Engineer: Which surface does the binder cover? It is a nanobody, and the target is a bacterial DUF5659 domain-containing protein.

The target sequence: MHPKTYETSDLDLSAVLMTAGVSLLDAYRNGDNRTTFSFDDAQECCEVIRRGYVAGTLSQPSCALLRNLRSLKWRLHQL

The starting nanobody: QVQLVESGGGSVQAGGSLRLSCAASGNTSSLHAMGWFRQGPGKEREGVASIIINLSVSYYTDSVKGRFTISQDNAKNTIYLQMNSLKPEDTAMYFCAGARRGIRWPFDPDEYDYWGRGTQVTVSS

This is the structural model for those sequences.
């Protein structure tokens, strides 16, 4: 099986994916001073999560979401 | 080869609560998503809530947000639908559905391979 990854520079979406239980594999800066987050998408579910987030149909625990967002912001300071 | 059995339906006055259960048996390791659909009198079947198995992801239609909660108990191969603040409009046959593959459209019935017989929910004024 070939590993599948899902990449995004959207910090809020990245927190949503983490809160859903999708594993963050890497975070790195591009030459344009943007950070790319790479997620394990072996179950091919990141796109349906993104669609639900954009459409407002996705529901997640607010405390976990905010905690994950804070964790990602800390990681950005270390890059 | 997955069988889905709903329970917990019944009659309740508006403002009341019910909790539906859907027990899955058979080759349950093949399930990637589960959800609840409903069909009211003279209406087409519509999605209500869905969950992706093994992830902390739940989806809700606008008509039930804030009132209904889907949850799962993986040890029992069971999902639940907690229905609070019930309205007469929620009267319907509620169906449990399961998908063998990752879903792309959580409320599209064609994404789901297995269906239960349904459990009736009736909400009176």
């Amino acid at each position: 099986m070939h590993p599948k990854t899902y990449e995004t520079s959207d910090l809020d979406l990245s927190a949503v994916l983490m809160t859903a239980g999708v594993s963050l594999l890497d975070a790195y800066r591009n030459g344009d001073n943007r950070t790319t987050f790479s997620f394990d998408d072996a179950q091919e579910c990141c796109e349906v999560i993104r669609r639900g987030y954009v459409a407002g149909t996705l529901s997640q625990p607010s405390c976990a979401l905010l905690r994950n967002l804070r964790s990602l912001k800390w990681r950005l300071h270390q890059l | 080869q997955v069988q889905l059995v709903e329970s917990g339906g019944g009659s309740v006055q508006a403002g009341g609560s019910l909790r539906l259960s859907c027990a899955a048996s058979g080759n349950t390791s093949s399930l990637h998503a589960m959800g609840w659909f409903r069909q009211g009198p003279g209406k087409e079947r519509e999605g209500v809530a869905s969950i992706i198995i093994n992830l902390s992801v739940s989806y809700y239609t606008d008509s039930v947000k804030g009132r209904f909660t889907i949850s799962q108990d993986n040890a029992k191969n069971t999902i639940y639908l907690q229905m609070n603040s019930l309205k007469p409009e929620d009267t319907a046959m509620y169906f449990c559905a399961g998908a063998r593959r990752g879903i792309r459209w959580p409320f599209d019935p064609d994404e789901y391979d297995y269906w239960g017989r349904g459990t009736q929910v009736t909400v009176s004024s």

Analyst: It covers helical residues, including the target's A20, V48, I49 and R51, and the loop from G56 to S59, mainly using CDR2 and CDR3. Nanobody numbering is sequential, with no antibody scheme. Every structure and outcome here comes from a prediction model, with nothing measured in a lab. Each mutant is compared with the parent sequence, the best design up to that point.

Engineer: What does S56→V + Y59→H do in the binder's CDR2?

Analyst: S56 lies against the target's A20, sharing a backbone hydrogen bond. Y59 covers the target's V48, G52, T57 and L58 and hydrogen-bonds to the V48 backbone. The mutant ranks worse, with no reliable pose. Histidine may be too small and polar for that patch, though valine could also be responsible.

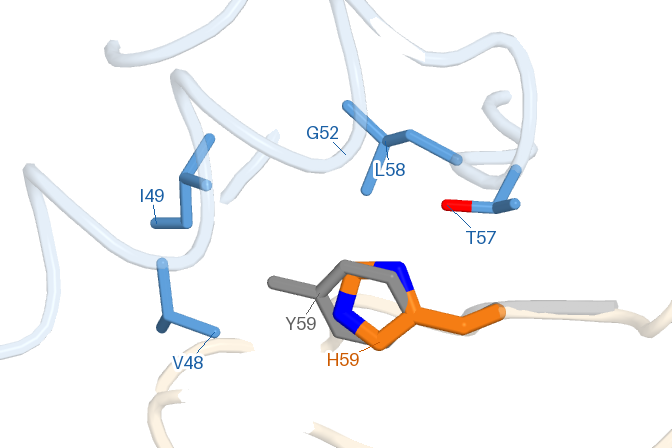
Y59→H overlaid on the parent's pose near the target's V48, G52 and L58, with the old side chain gray, the new one orange and the target's residues blue. Only one of the repeated predictions is pictured each time, with dashes for its possible hydrogen bonds; the discussion ignores those that don't recur across predictions.

Engineer: And W105→A + P106→Y, in CDR3?

Analyst: W105 rests against the target's R51, and P106 against its V48. Predicted binding is weaker. The model cannot place this mutant confidently. Alanine gives up a broad ring beside the arginine, while tyrosine adds bulk, and either might hurt.

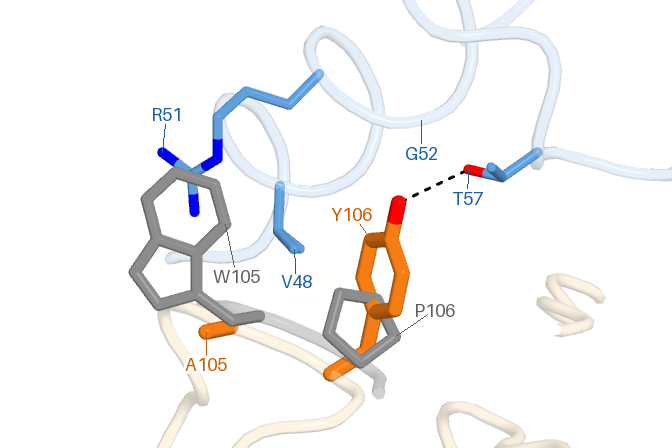
W105→A + P106→Y near the target's V48, R51, G52 and T57.

Engineer: How about V57→P + S58→P, back in CDR2?

Analyst: V57 touches the target's A20, I49 and L58, while S58 pairs backbone to backbone with its S59. By the model, this mutant is far less likely to bind. Its pose is uncertain. Proline lacks a backbone NH and restricts the chain, so two in a row probably disrupt the pairing.

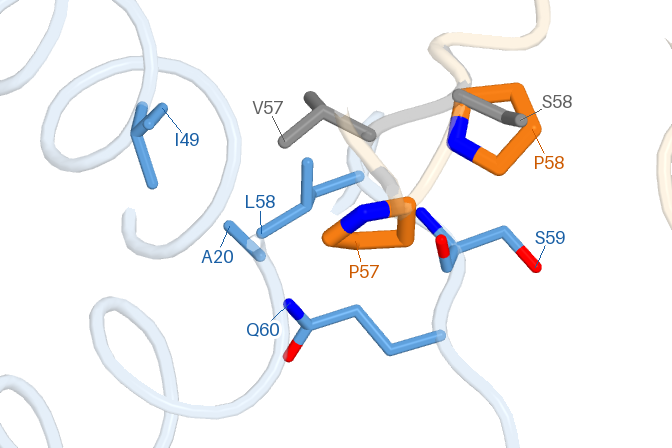
V57→P + S58→P overlaid on the parent's pose near the target's A20, I49, L58 and S59.

Engineer: What happens with L55→I + S56→G?

Analyst: These CDR2 residues both meet the target's A20, and L55 also reaches its G21 and C45. The pair ranks far worse, and no dependable pose emerges. Isoleucine branches closer to the backbone and glycine adds flexibility, so the turn may lose its shape.

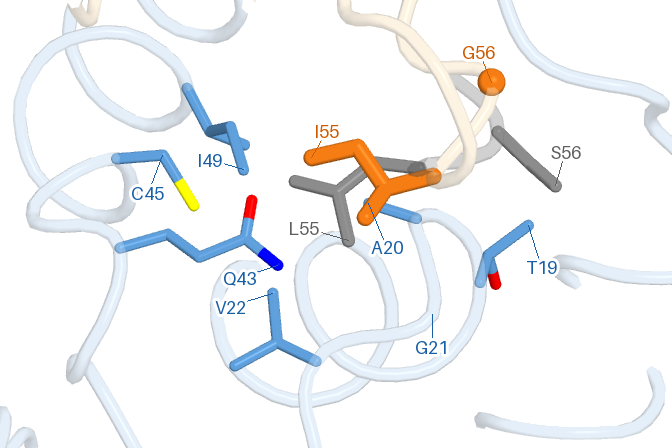
L55→I + S56→G overlaid on the parent's pose near the target's A20, G21 and C45.

Engineer: What about S56→R + F107→S?

Analyst: S56 has that backbone bond to the target's A20, and F107 in CDR3 leans on its T57. The mutant is expected to be a weaker binder. With no settled pose, I can only suggest that arginine crowds the turn or serine leaves T57 less covered.

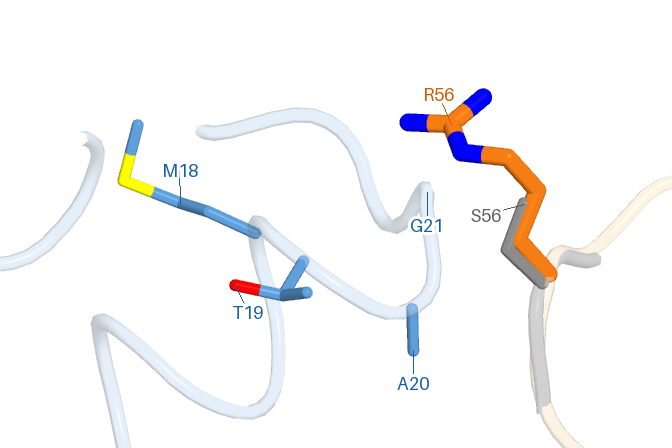
S56→R beside the target's M18, T19, A20 and G21.

Engineer: How does I103→K + R104→D fare?

Analyst: In CDR3, I103 grazes the target's V48, and R104's backbone hydrogen-bonds to its R51. This ranks worse, without a trustworthy pose. Aspartate might seem a natural partner for R51, but the original bond uses the backbone, and lysine puts a charge near nonpolar V48. Their effects cannot be separated.

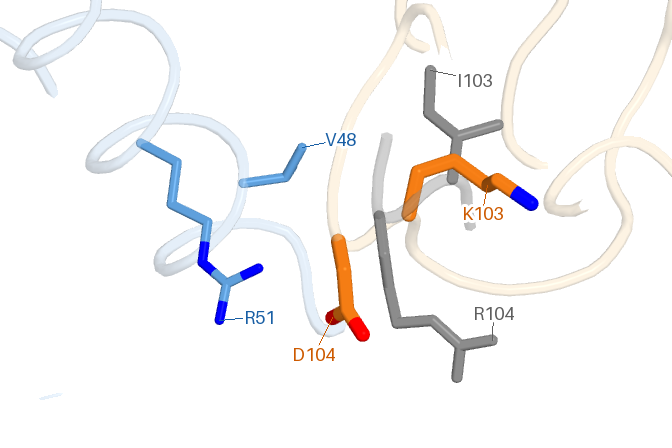
I103→K + R104→D near the target's V48 and R51.

Engineer: What comes of S58→K + Y59→F?

Analyst: S58 pairs with the target's S59 backbone, and Y59 covers the patch from V48 to L58, bonding to the V48 backbone. Predicted binding is much stronger, and this becomes the parent sequence. K58 keeps the pairing. F59 loses the hydrogen bond but adds the target's I49 to its contacts. The binder's I103 settles against V48, while L55 loosens from the target's C45 and S56 loses its bond to A20. A ring without the hydroxyl plausibly suits this nonpolar patch, although lysine may contribute too.

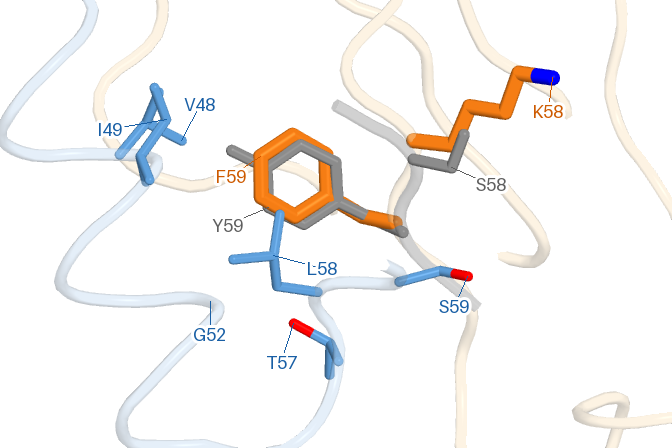
S58→K + Y59→F with the target's V48, I49, G52, T57, L58 and S59.

Engineer: What does F59→L do on its own?

Analyst: F59 spans the target's V48, I49, G52, T57 and L58. Leucine ranks worse. It retains only T57 and L58, and the binder's I103 comes off V48, though L55 regains C45 and V57 sits more firmly on I49. Being hydrophobic seems insufficient here: the ring's reach apparently bridges the target's helix and loop.

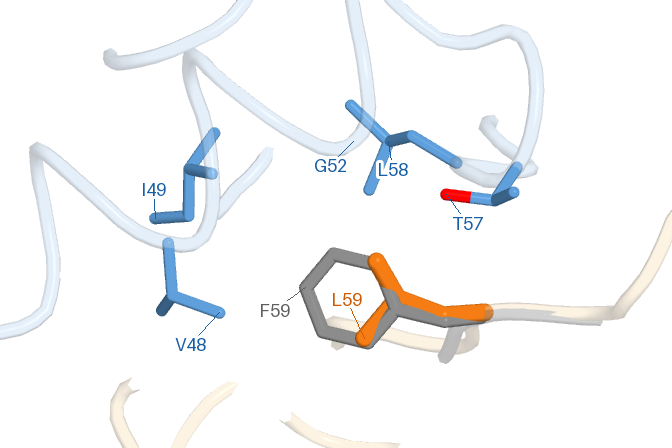
F59→L among the target's V48, I49, G52, T57 and L58.

Engineer: And I52→L, also in CDR2?

Analyst: I52 only skims the target's C45, V48 and I49. The mutant is more likely to bind, by the model, so L52 joins the parent sequence. It now nestles against V48 and I49. Leucine is the same size as isoleucine but branches farther out, which probably puts its bulk where the helix can meet it.

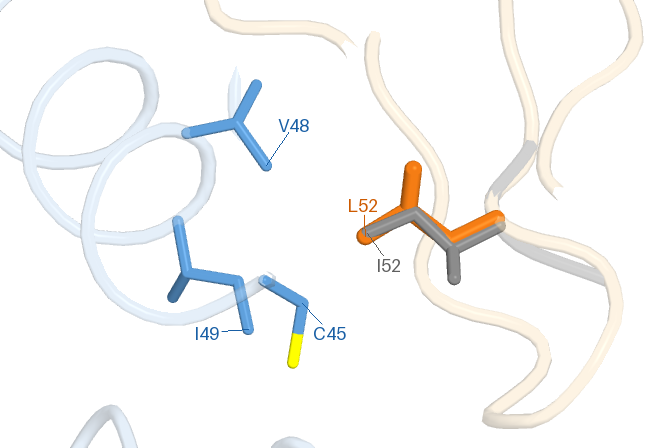
I52→L near the target's C45, V48 and I49.

Engineer: What is the effect of N54→D + L55→R?

Analyst: In this parent's CDR2, N54 touches and hydrogen-bonds to the target's Q43. L55 makes glancing contact there and with A20, G21, V22 and C45. Predicted binding weakens. R55 lies along V22 and bonds to Q43 and the G21 backbone, but D54 scarcely reaches Q43. The new bonds may not repay the loss of asparagine's contact or the cost of partly burying a charge.

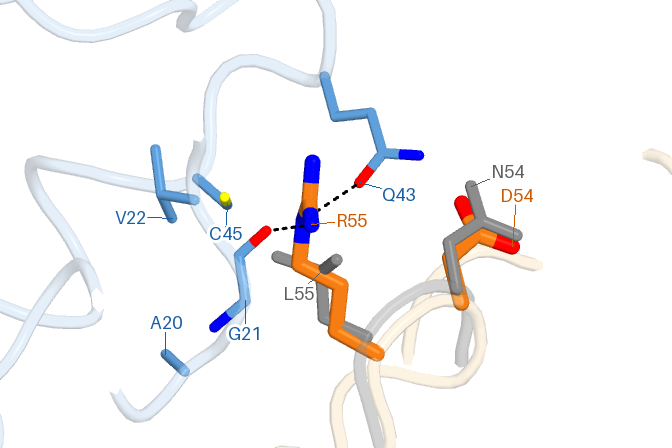
N54→D + L55→R near the target's G21, V22, Q43 and C45.

Engineer: How about V57→L alone?

Analyst: V57 sits against the target's A20 and I49. This one ranks far worse. Leucine touches the same residues, but the binder's L52 loses V48 and I49, and its F59 loses V48. The longer side chain seems to act as a wedge, holding its neighbors off the helix.

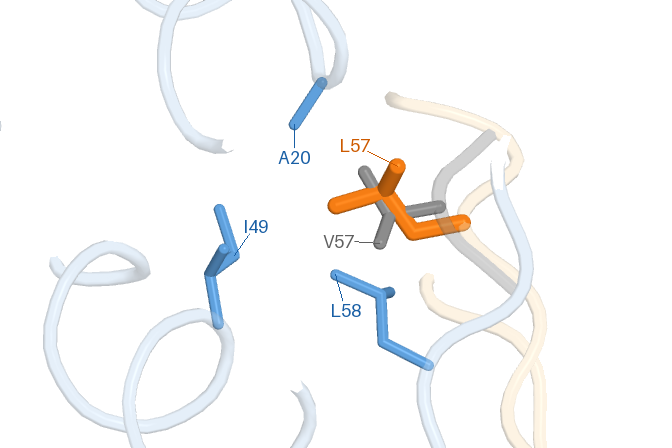
V57→L beside the target's A20, I49 and L58.

Engineer: What about L52→V + P106→W, one in each loop?

Analyst: L52 contacts the target's V48 and I49, and P106 also meets V48. A much weaker binder is expected, and the model finds no convincing pose. Valine may fall short of the helix while tryptophan crowds it.

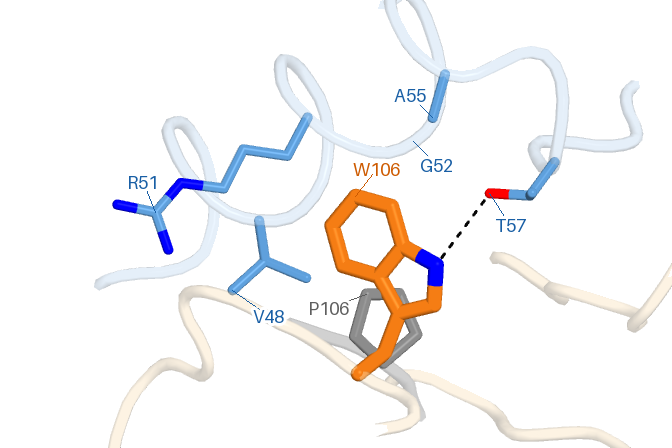
P106→W near the target's V48, R51, G52 and T57.

Engineer: And L55→E + R104→Y?

Analyst: L55 brushes the surface around the target's G21. R104 bonds through its backbone to the target's R51, despite their like charges lying close. Predicted binding is far weaker, with the pose unresolved. Removing that repulsion is evidently not enough in this pair, and the contacts do not show which substitution does the harm.

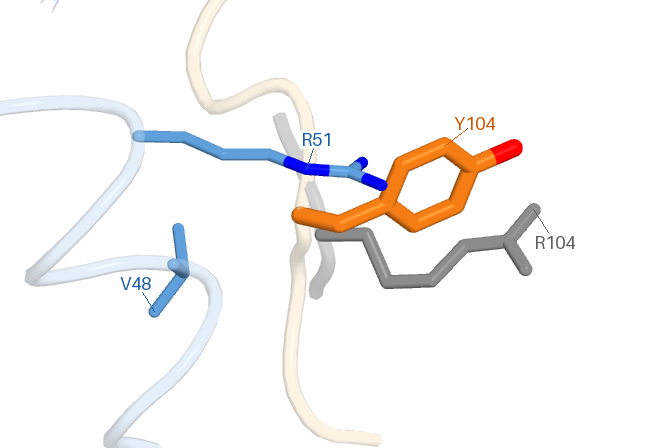
R104→Y overlaid on the parent's pose near the target's V48 and R51.

Engineer: What happens with H32→Q + P106→E?

Analyst: H32 in CDR1 is just within reach of the target's Q43, and P106 rests on its V48. The mutant ranks better, and both substitutions enter the parent sequence. Q32 has no consistent target contact, E106 hydrogen-bonds to the target's T57, and the binder's L55 closes on G21. Glutamate's flexible, polar end may suit this spot better than the large rings tried earlier, but neither substitution is tested alone.

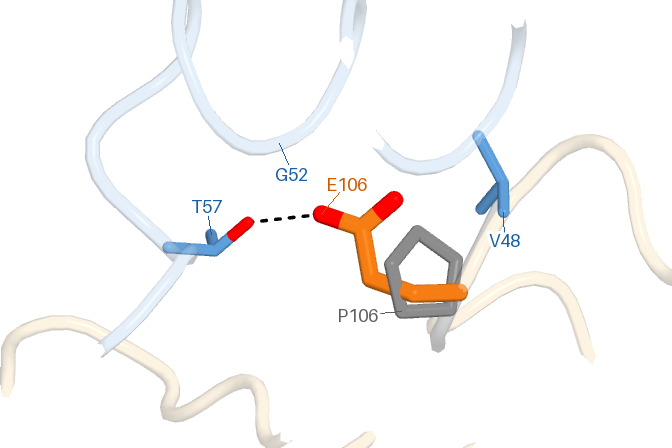
P106→E near the target's V48, G52 and T57.

Engineer: How does L52→V + R104→S compare?

Analyst: L52 lies against the target's V48 and I49, and R104 has its backbone bond to R51. By the model, binding is less likely. V52 only grazes C45 and V48, S104 has faint contact with E47, V48 and R51, and the binder's N54 lets go of Q43. Valine again looks too short, and serine may hold the CDR3 backbone differently.

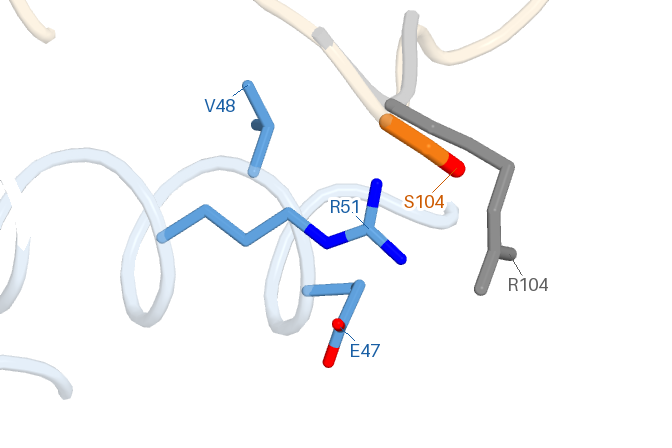
R104→S near the target's E47, V48 and R51.

Engineer: What about F59→I + I103→A?

Analyst: F59 bridges the target's helix and loop, and both it and I103 touch V48. The result ranks far worse and yields no credible pose. Both side chains shrink, probably uncovering V48, which fits the earlier result with leucine at 59.

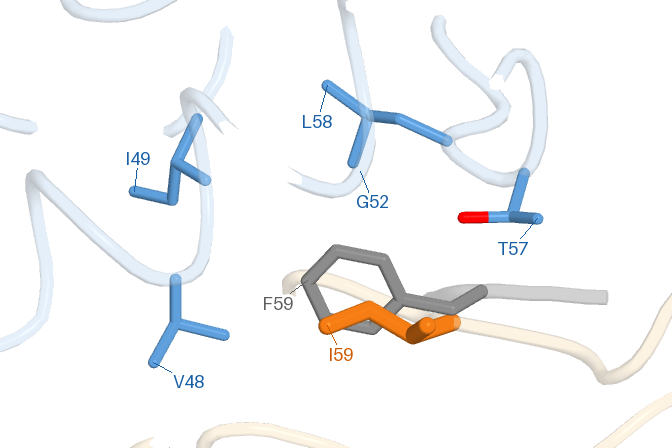
F59→I among the target's V48, I49, G52, T57 and L58.

Engineer: Which design comes out best overall?

Analyst: The one carrying H32→Q + I52→L + S58→K + Y59→F + P106→E. It ranks far better than the start, and its predicted interface is confident.

Its sequence is: QVQLVESGGGSVQAGGSLRLSCAASGNTSSLQAMGWFRQGPGKEREGVASILINLSVKFYTDSVKGRFTISQDNAKNTIYLQMNSLKPEDTAMYFCAGARRGIRWEFDPDEYDYWGRGTQVTVSS

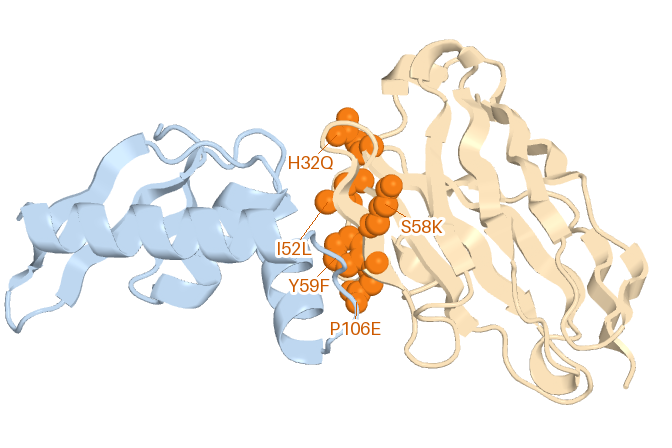
The final complex, with the target pale blue, the binder pale orange and the side chains that differ from the start as orange spheres.

Engineer: So what does this target want from a binder?

Analyst: The predictions favor closely fitted nonpolar side chains around the target's V48 and I49: phenylalanine at binder position 59, leucine at 52 and compact valine at 57, with I103 alongside. Single substitutions support the first three choices.

Around that core, the favored design pairs the backbones of K58 and Y60 with the target's S59 and T57, and K65 bonds to the backbone of its G56. N54 hydrogen-bonds to the target's Q43. In CDR3, E106 and F107 meet the target's T57, while W105 and the R104 backbone hold its R51.

The predictions disfavor extra length at 57 and loss of the ring at 59. Paired substitutions also argue, less conclusively, against prolines at 57 and 58, valine at 52, charges at 55, large rings at 106, and replacing S56 or R104.